# Side-chain replacements in a minibinder against a Cohnella metallopeptidase

The target is an M67 family metallopeptidase from Cohnella.

Target sequence: MSNVMSVKLAQQMNNDLIAACRSRLPQEACGVIYGKKSESGETLIPDGFSLVRNVSSSANDSFAFDRNDWIAACYEAQKNQRHIVGVFHSHPAGTCAPSVRDEQALVPWESYWIVGFAGPHPNTAVFKHTGDEWIPLPLTCVP

Starting binder: QSSNNSYTLKIDGNGEERRFDSDEELARFLLDIVNRARNASEEEKEKLAKDLGFKSAESLDRFVSILGPDEDEDGVKDILDFLEELYRLV

The predicted pose of the binder on its target:
């Protein structure tokens, strides 16, 4: 389980992430979050993301990473000394709460990001997983 | 199953793309990077890093360390195993 307890997110990155996920509607978008942790390891400081093509056979309500895009993201991260600190996906018609299917697709990441498009304004939530449950991480958007 | 994988990576500082038509082709490319970096002088390693689009020789050394094939007889298999471990993460 990660020691992350909160997330400090630049507003522009949140705007860009939402816009990227919107460009894939009505399909679920997915991809990787780059960033670092504070010296204590308790604050996650994201610094970018990359979309990964969703190759799920049911792409409107599930996601699966394209193998090529996943490997390319890993390679680019290493070239640029970036760290993948999370994964994201979107809910085209749902909230940013984890779904039953999301709870079954456990991935060992520092953070799990969900962008929900239910309602007039999209919303981003970030979680960690203890092995048993999804725990929301307080998200502070900063200028 | 996995025999049909193909990859397109941006492999230099100019964003030139290169296609690999199998896991084995990719693994051989990555192993070549590892072997060249391990055998390079610092000057050669700086040039290699630049040519491959790495930030520095230190970035390249870190990449080589993460791939970490043992210096056994089958470095390609080590890298193929690493790629499979990466897929288990997603």
């Amino acid at each position: 389980m990660s020691n992350v307890m909160s997330v400090k997110l630049a507003q522009q990155m949140n705007n860009d992430l939402i816009a990227a996920c919107r460009s894939r509607l009505p399909q679920e978008a997915c991809g990787v979050i780059y960033g670092k942790k504070s010296e204590s390891g308790e604050t996650l400081i994201p610094d970018g993301f990359s979309l990964v093509r969703n190759v799920s056979s049911s792409a409107n309500d599930s996601f699966a990473f394209d193998r090529n895009d996943w490997i390319a993201a890993c390679y680019e991260a290493q070239k640029n000394q970036r760290h993948i600190v999370g994964v994201f996906h979107s809910h085209p018609a749902g909230t940013c709460a984890p779904s039953v299917r999301d709870e079954q697709a456990l991935v060992p990441w520092e953070s799990y990001w969900i962008v929900g498009f239910a309602g007039p304004h999209p919303n981003t939530a970030v979680f960690k997983h203890t092995g048993d449950e999804w725990i929301p991480l307080p998200l502070t958007c900063v200028p | 199953q996995s025999s049909n994988n193909s990859y397109t990576l941006k492999i230099d500082g100019n964003g030139e793309e290169r296609r690999f038509d199998s896991d084995e082709e990719l693994a051989r490319f990555l192993l070549d990077i590892v072997n060249r970096a391990r055998n390079a002088s610092e000057e050669e390693k700086e040039k290699l890093a630049k040519d491959l689009g790495f930030k520095s020789a230190e970035s390249l050394d870190r990449f080589v360390s993460i791939l970490g094939p043992d210096e056994d007889e089958d470095g390609v298999k080590d890298i193929l195993d690493f790629l499979e471990e990466l897929y288990r993460l997603v």

All structures and effects on binding described here are computed predictions, not laboratory measurements.

## F29H

Binder Phe29, in helix 1, only grazes target Tyr75. With histidine there, predicted affinity holds steady, and the starting design remains the baseline. His29 makes the same marginal contact, which suggests that the phenyl ring contributes little that histidine cannot.

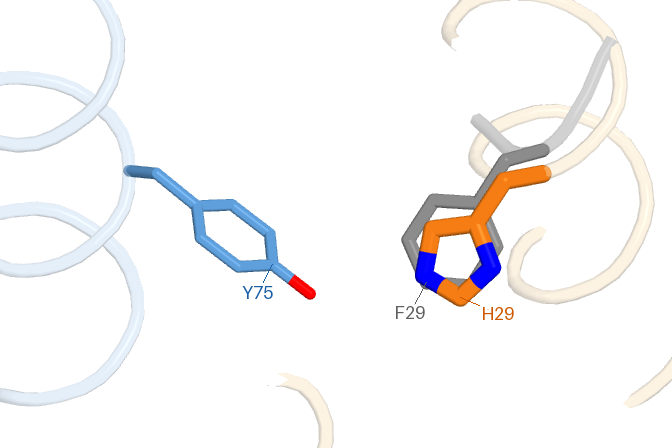
F29H beside target Tyr75, with the old side chain gray, the new one orange and the target blue. In every panel, a dashed line is a polar contact in that particular model; only those that persist from model to model count as bonds in the text.

## V90I

The binder's last residue, Val90, rests against target Phe65 and Trp70. Predicted affinity rises with isoleucine, and this candidate becomes the baseline. Ile90 keeps both partners, and its extra carbon may cover their rings more fully. Elsewhere, binder Phe54 loses contact with target Tyr75.

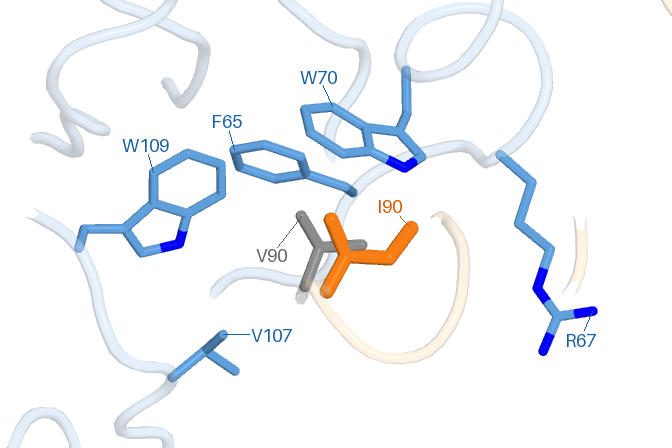
V90I among target Phe65, Arg67, Trp70, Val107 and Trp109.

## S6V + A37V + E58D + F82W

Binder Ser6 and Glu58 brush target Asn68 and Gln81 respectively, while Ala37 and Phe82 of the binder have no consistent target partner. Together the replacements are predicted to diminish binding sharply, and they are dropped. The complex cannot be modelled reliably, so contacts offer no explanation. Larger side chains at 37 and 82 might strain the binder's own fold.

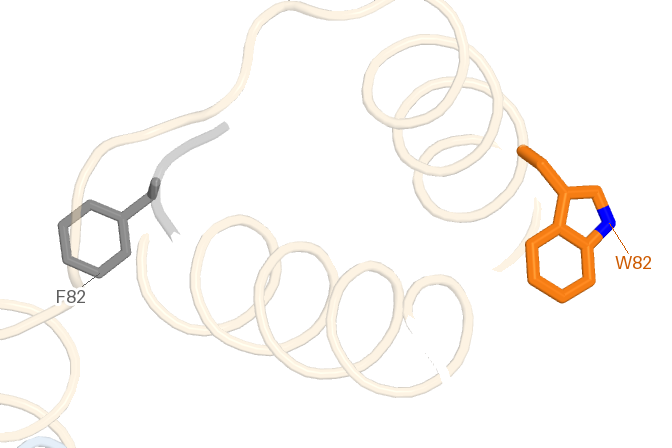
F82W overlaid on the baseline pose, with no target residue near enough to draw.

## L9P + L83M

Leu9, in the binder's first strand, lies against target Ala72 and Tyr75, and binder Leu83 just reaches target Ile71. Predicted affinity falls steeply, so the baseline stands.

The binder shifts: Pro9 meets target Ser50, Ala72, Ala73 and Glu76, and Met83 meets target Arg67 and Ile71. Binder Tyr7 leaves target Asn68 and Ile71, and binder Lys10 loses its backbone hydrogen bond to target Lys79. Proline, which lacks an amide hydrogen and suits strands poorly, is the likelier cause, though it is not tested alone.

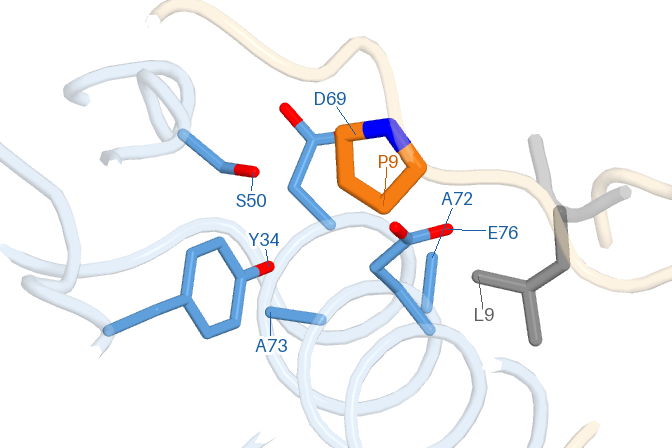
L9P with the old binder overlaid on the new pose, near target Ser50, Ala72, Ala73 and Glu76.

## T8S + L26F + F54D + S59Y

Binder Thr8 has a backbone hydrogen bond to target Asn68, and binder Leu26 skims target Ile71. The binder's Phe54 and Ser59 contact target Lys79 and Gln81 respectively. This candidate is discarded after a large fall in predicted affinity. No trustworthy pose emerges. Aspartate removes a ring that could cover the lysine's aliphatic stem, and tyrosine may crowd position 59, but neither effect is isolated.

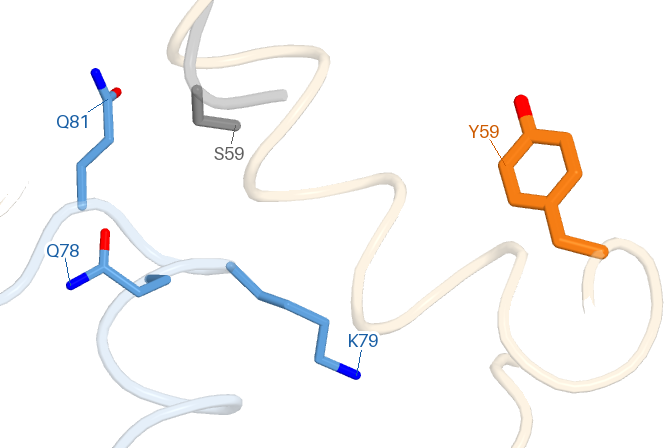
S59Y superimposed on the baseline pose beside target Gln78, Lys79 and Gln81.

## F29L + E58M

Both binder positions are peripheral, with Phe29 near target Tyr75 and Glu58 near target Gln81. The pair is predicted to diminish binding and is not kept. Leu29 has no regular target contact, Met58 stays marginal, and binder Tyr87 gains target Trp70. These small changes do not clearly account for the loss.

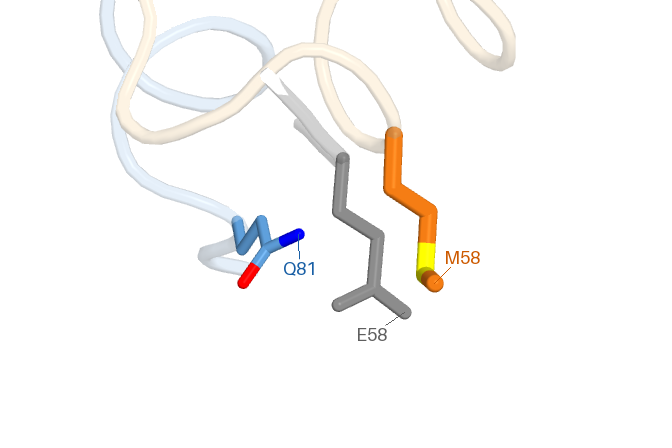
E58M next to target Gln81.

## E58S

Here Glu58, in binder helix 3 at the fringe of target Gln81, is replaced alone. Predicted affinity is essentially unchanged, and the baseline keeps glutamate. Ser58 is equally peripheral, while binder Phe54 regains target Tyr75. The negative charge at 58 appears dispensable.

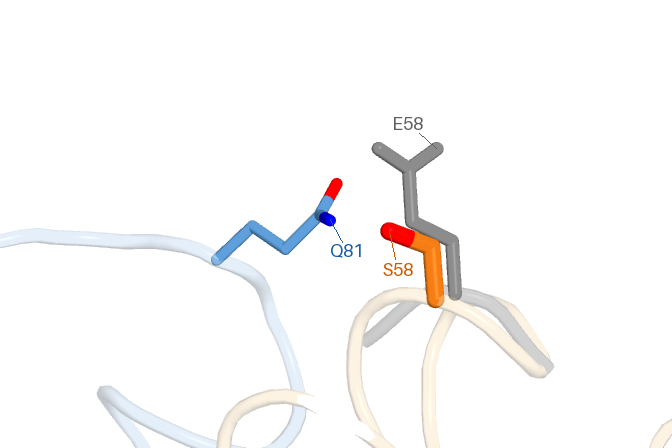
E58S next to target Gln81.

## L30F + L89Q

Leu30, in binder helix 1, hardly reaches target Tyr75, while binder Leu89, in helix 4, leans on target Trp70. These replacements are predicted to boost binding, and both enter the baseline.

Phe30 now sits against Tyr75, joined by binder Phe29 and Phe54, and Gln89 preserves the Trp70 contact. An aromatic cluster burying the target tyrosine is a plausible reason for the gain, although the two replacements cannot be separated.

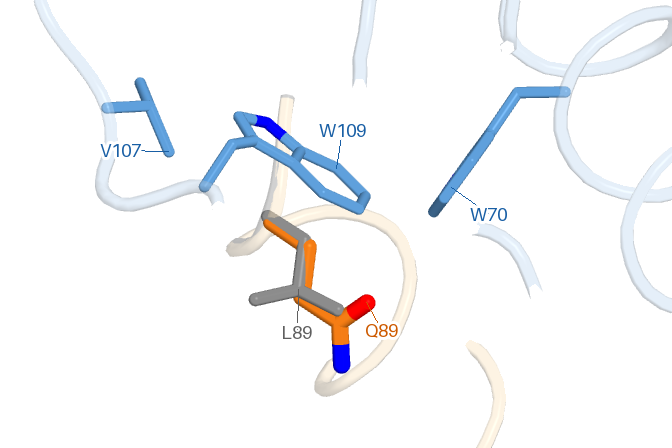
L89Q with target Trp70, Val107 and Trp109.

## Y7G + K10F + E58S + Y87Q

Binder Tyr7 covers target Asn68 and Ile71, and binder Tyr87 covers target Arg67 and Ile71. The binder's Lys10 has its backbone bond to target Lys79, and its Glu58 grazes target Gln81. Predicted affinity falls far below the baseline, and nothing is retained.

Gly7 makes only faint contacts, and Ser58 no steady ones. Phe10 engages target Tyr75 and Lys79, and Gln87 hydrogen bonds to Arg67, but binder Leu9 and Phe29 lose Tyr75. The new contacts probably cannot repay the nonpolar packing lost around Ile71 and Tyr75.

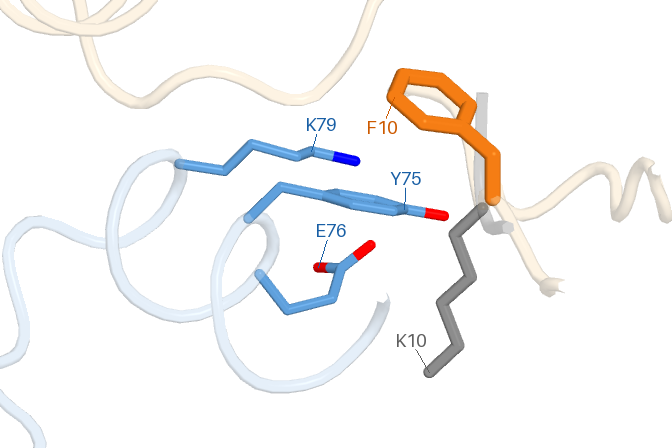
K10F beside target Tyr75, Glu76 and Lys79.

## R62K + I90V

Binder Arg62, in helix 3, lightly contacts target Gln78 and Gln81, and binder Ile90 lies on target Phe65 and Trp70. The candidate is about level in predicted affinity, leaving the baseline in place.

Val90 keeps both aromatic partners, and Lys62 brushes only Gln78. Binder Tyr7 gains a hydrogen bond to target Arg67, and binder Tyr87 one to the Phe65 backbone, while some packing is exchanged. Isoleucine's earlier advantage may depend on context, or its loss may be offset here.

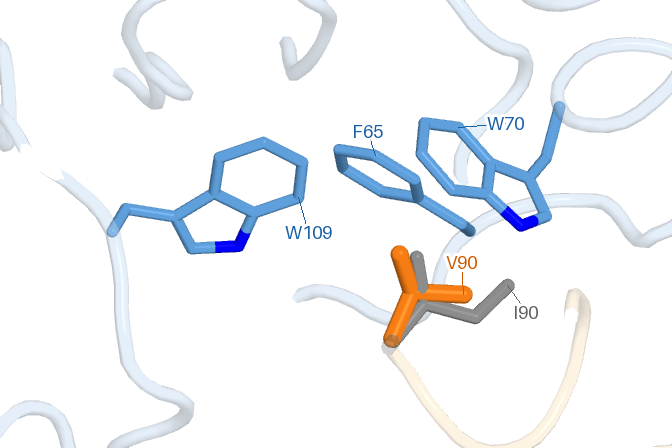
I90V against target Phe65, Trp70 and Trp109.

## Y7H + F29L + L86D + Q89M

All four binder residues touch the same target helix: Tyr7 at Asn68 and Ile71, Phe29 at Tyr75, Leu86 at Ile71 and Cys74, and Gln89 at Trp70. Leu86 also has a backbone hydrogen bond to Trp70. The set is predicted to diminish binding greatly and is rejected. The binder's placement becomes uncertain. Burying aspartate's charge in the nonpolar site of Leu86 would be costly, though the other replacements may contribute.

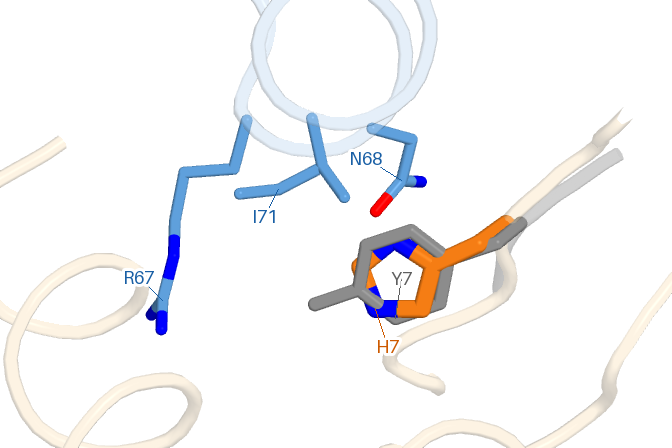
Y7H overlaid on the baseline pose near target Arg67, Asn68 and Ile71.

## K10R + F30Y + E58N + L83V

Binder Phe30 and Leu83 nestle against target Tyr75 and Ile71 respectively. Binder Lys10 makes its backbone bond to target Lys79, and binder Glu58 borders target Gln81. Predicted affinity falls heavily, and the baseline is unchanged. Without a dependable pose, the cause is conjecture: a hydroxyl at 30 may fit the aromatic cluster badly, and valine at 83 is shorter than leucine and less suited to a helix.

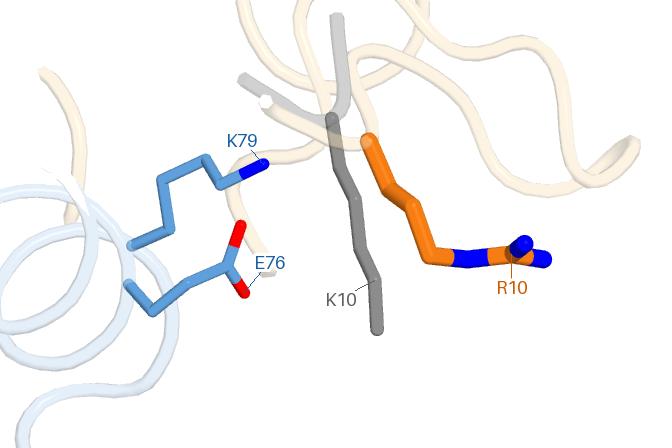
K10R superimposed on the baseline pose beside target Glu76 and Lys79.

## K10Y + I66Y

This candidate changes binder Lys10, bonded to target Lys79, and Ile66, which just reaches target Gln78 from binder helix 3. Predicted affinity scarcely moves, so neither replacement is adopted. Tyr10 keeps the backbone hydrogen bond, which apparently does not require a lysine in the binder. Tyr66 makes fuller contact with Gln78, while binder Phe29 loses target Tyr75.

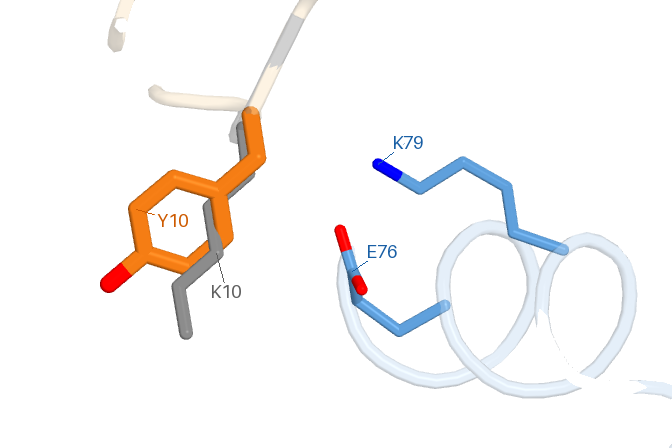
K10Y near target Glu76 and Lys79.

## Y87A

Tyr87, in binder helix 4, spans target Arg67 and Ile71. Trimming it to alanine leaves predicted affinity about the same, and tyrosine stays in the baseline. Ala87 still touches Arg67, and binder Tyr7 gains hydrogen bonds to target Arg67 and Asn68. The ring at 87 seems expendable, perhaps because Tyr7 compensates, which it could not do when both tyrosines were replaced.

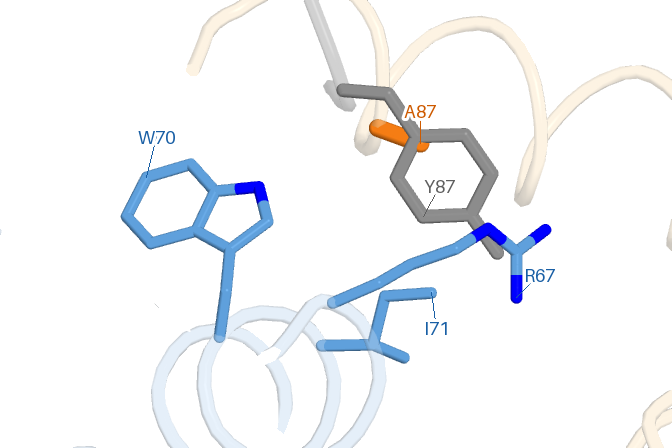
Y87A with target Arg67, Trp70 and Ile71.

## F54Y + S59A

Phe54, in a binder loop, lies across target Tyr75 and Lys79, and binder Ser59 abuts target Gln81. No appreciable change in binding is predicted, and the pair is set aside. Both positions keep their partners. Tyr54 adds a hydrogen bond to Tyr75, while binder Phe29 loses its contact there. Either ring appears to serve at 54.

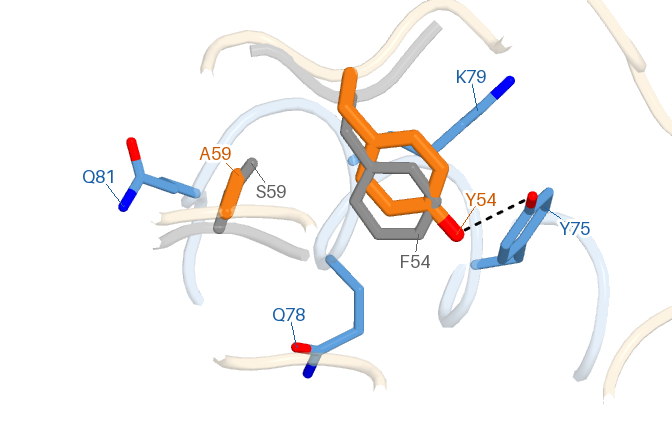
F54Y + S59A with target Tyr75, Gln78, Lys79 and Gln81.

## I11V + D21E + S59A + I66K

Binder loop residues Ile11 and Asp21 have no lasting target contact. In binder helix 3, Ser59 meets target Gln81 and Ile66 skims target Gln78. Predicted affinity rises, and all four replacements are carried forward.

Val11 and Glu21 remain off the interface, Ala59 keeps Gln81, and Lys66 settles against Gln78. Lysine's long, polar-tipped chain may suit this polar edge, and alanine may steady the helix. Yet Tyr66 also reached Gln78 without a gain, and S59A appeared in a neutral pair, so no single replacement earns the credit.

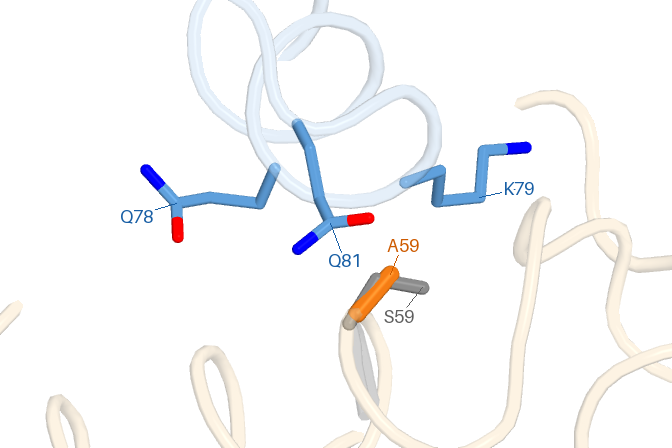
S59A beside target Gln78, Lys79 and Gln81.

## I11V + D21E + L30F + S59A + I66K + L89Q + V90I

That last candidate is the best overall, with predicted affinity far above that of the starting design.

Final binder: QSSNNSYTLKVDGNGEERRFESDEELARFFLDIVNRARNASEEEKEKLAKDLGFKSAEALDRFVSKLGPDEDEDGVKDILDFLEELYRQI

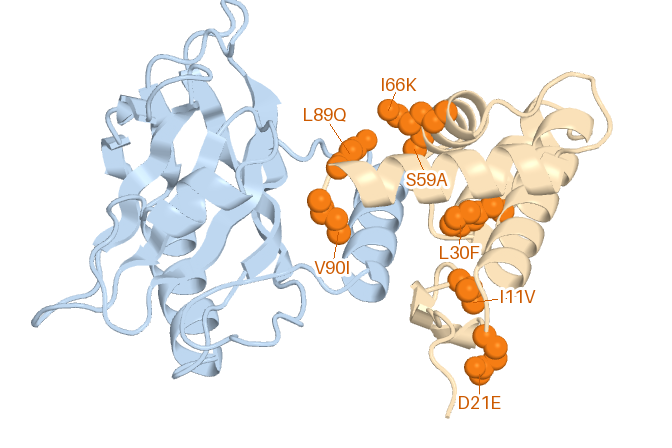
The final complex, with the target pale blue, the binder pale orange and side chains that differ from the start as orange spheres.

## What the predictions favor

The predictions favor nonpolar cover along the target helix bearing Trp70, Ile71 and Tyr75. Binder Leu9, Phe30, Phe54 and Phe63 surround Tyr75, while binder Tyr7, Leu83 and Leu86 enclose Ile71. A branched hydrophobic residue at binder position 90 suits target Phe65 and Trp70, with isoleucine ahead in the one isolated comparison.

Polar contacts line this patch. Backbone hydrogen bonds link binder Ser6 to target Asn68 and binder Lys10 and Lys55 to target Lys79, and binder Glu84 forms a salt bridge with target Arg67. Near target Gln78 and Gln81, the favored binder has a small residue at 59 and lysine at 66. Binder positions 10, 58 and 87 tolerate some variation.

The large predicted losses all involve combined replacements, so the cautions are inferences: avoid proline in the binder's first strand, glycine at 7, acidic residues at 54 or 86, and bulk at 59.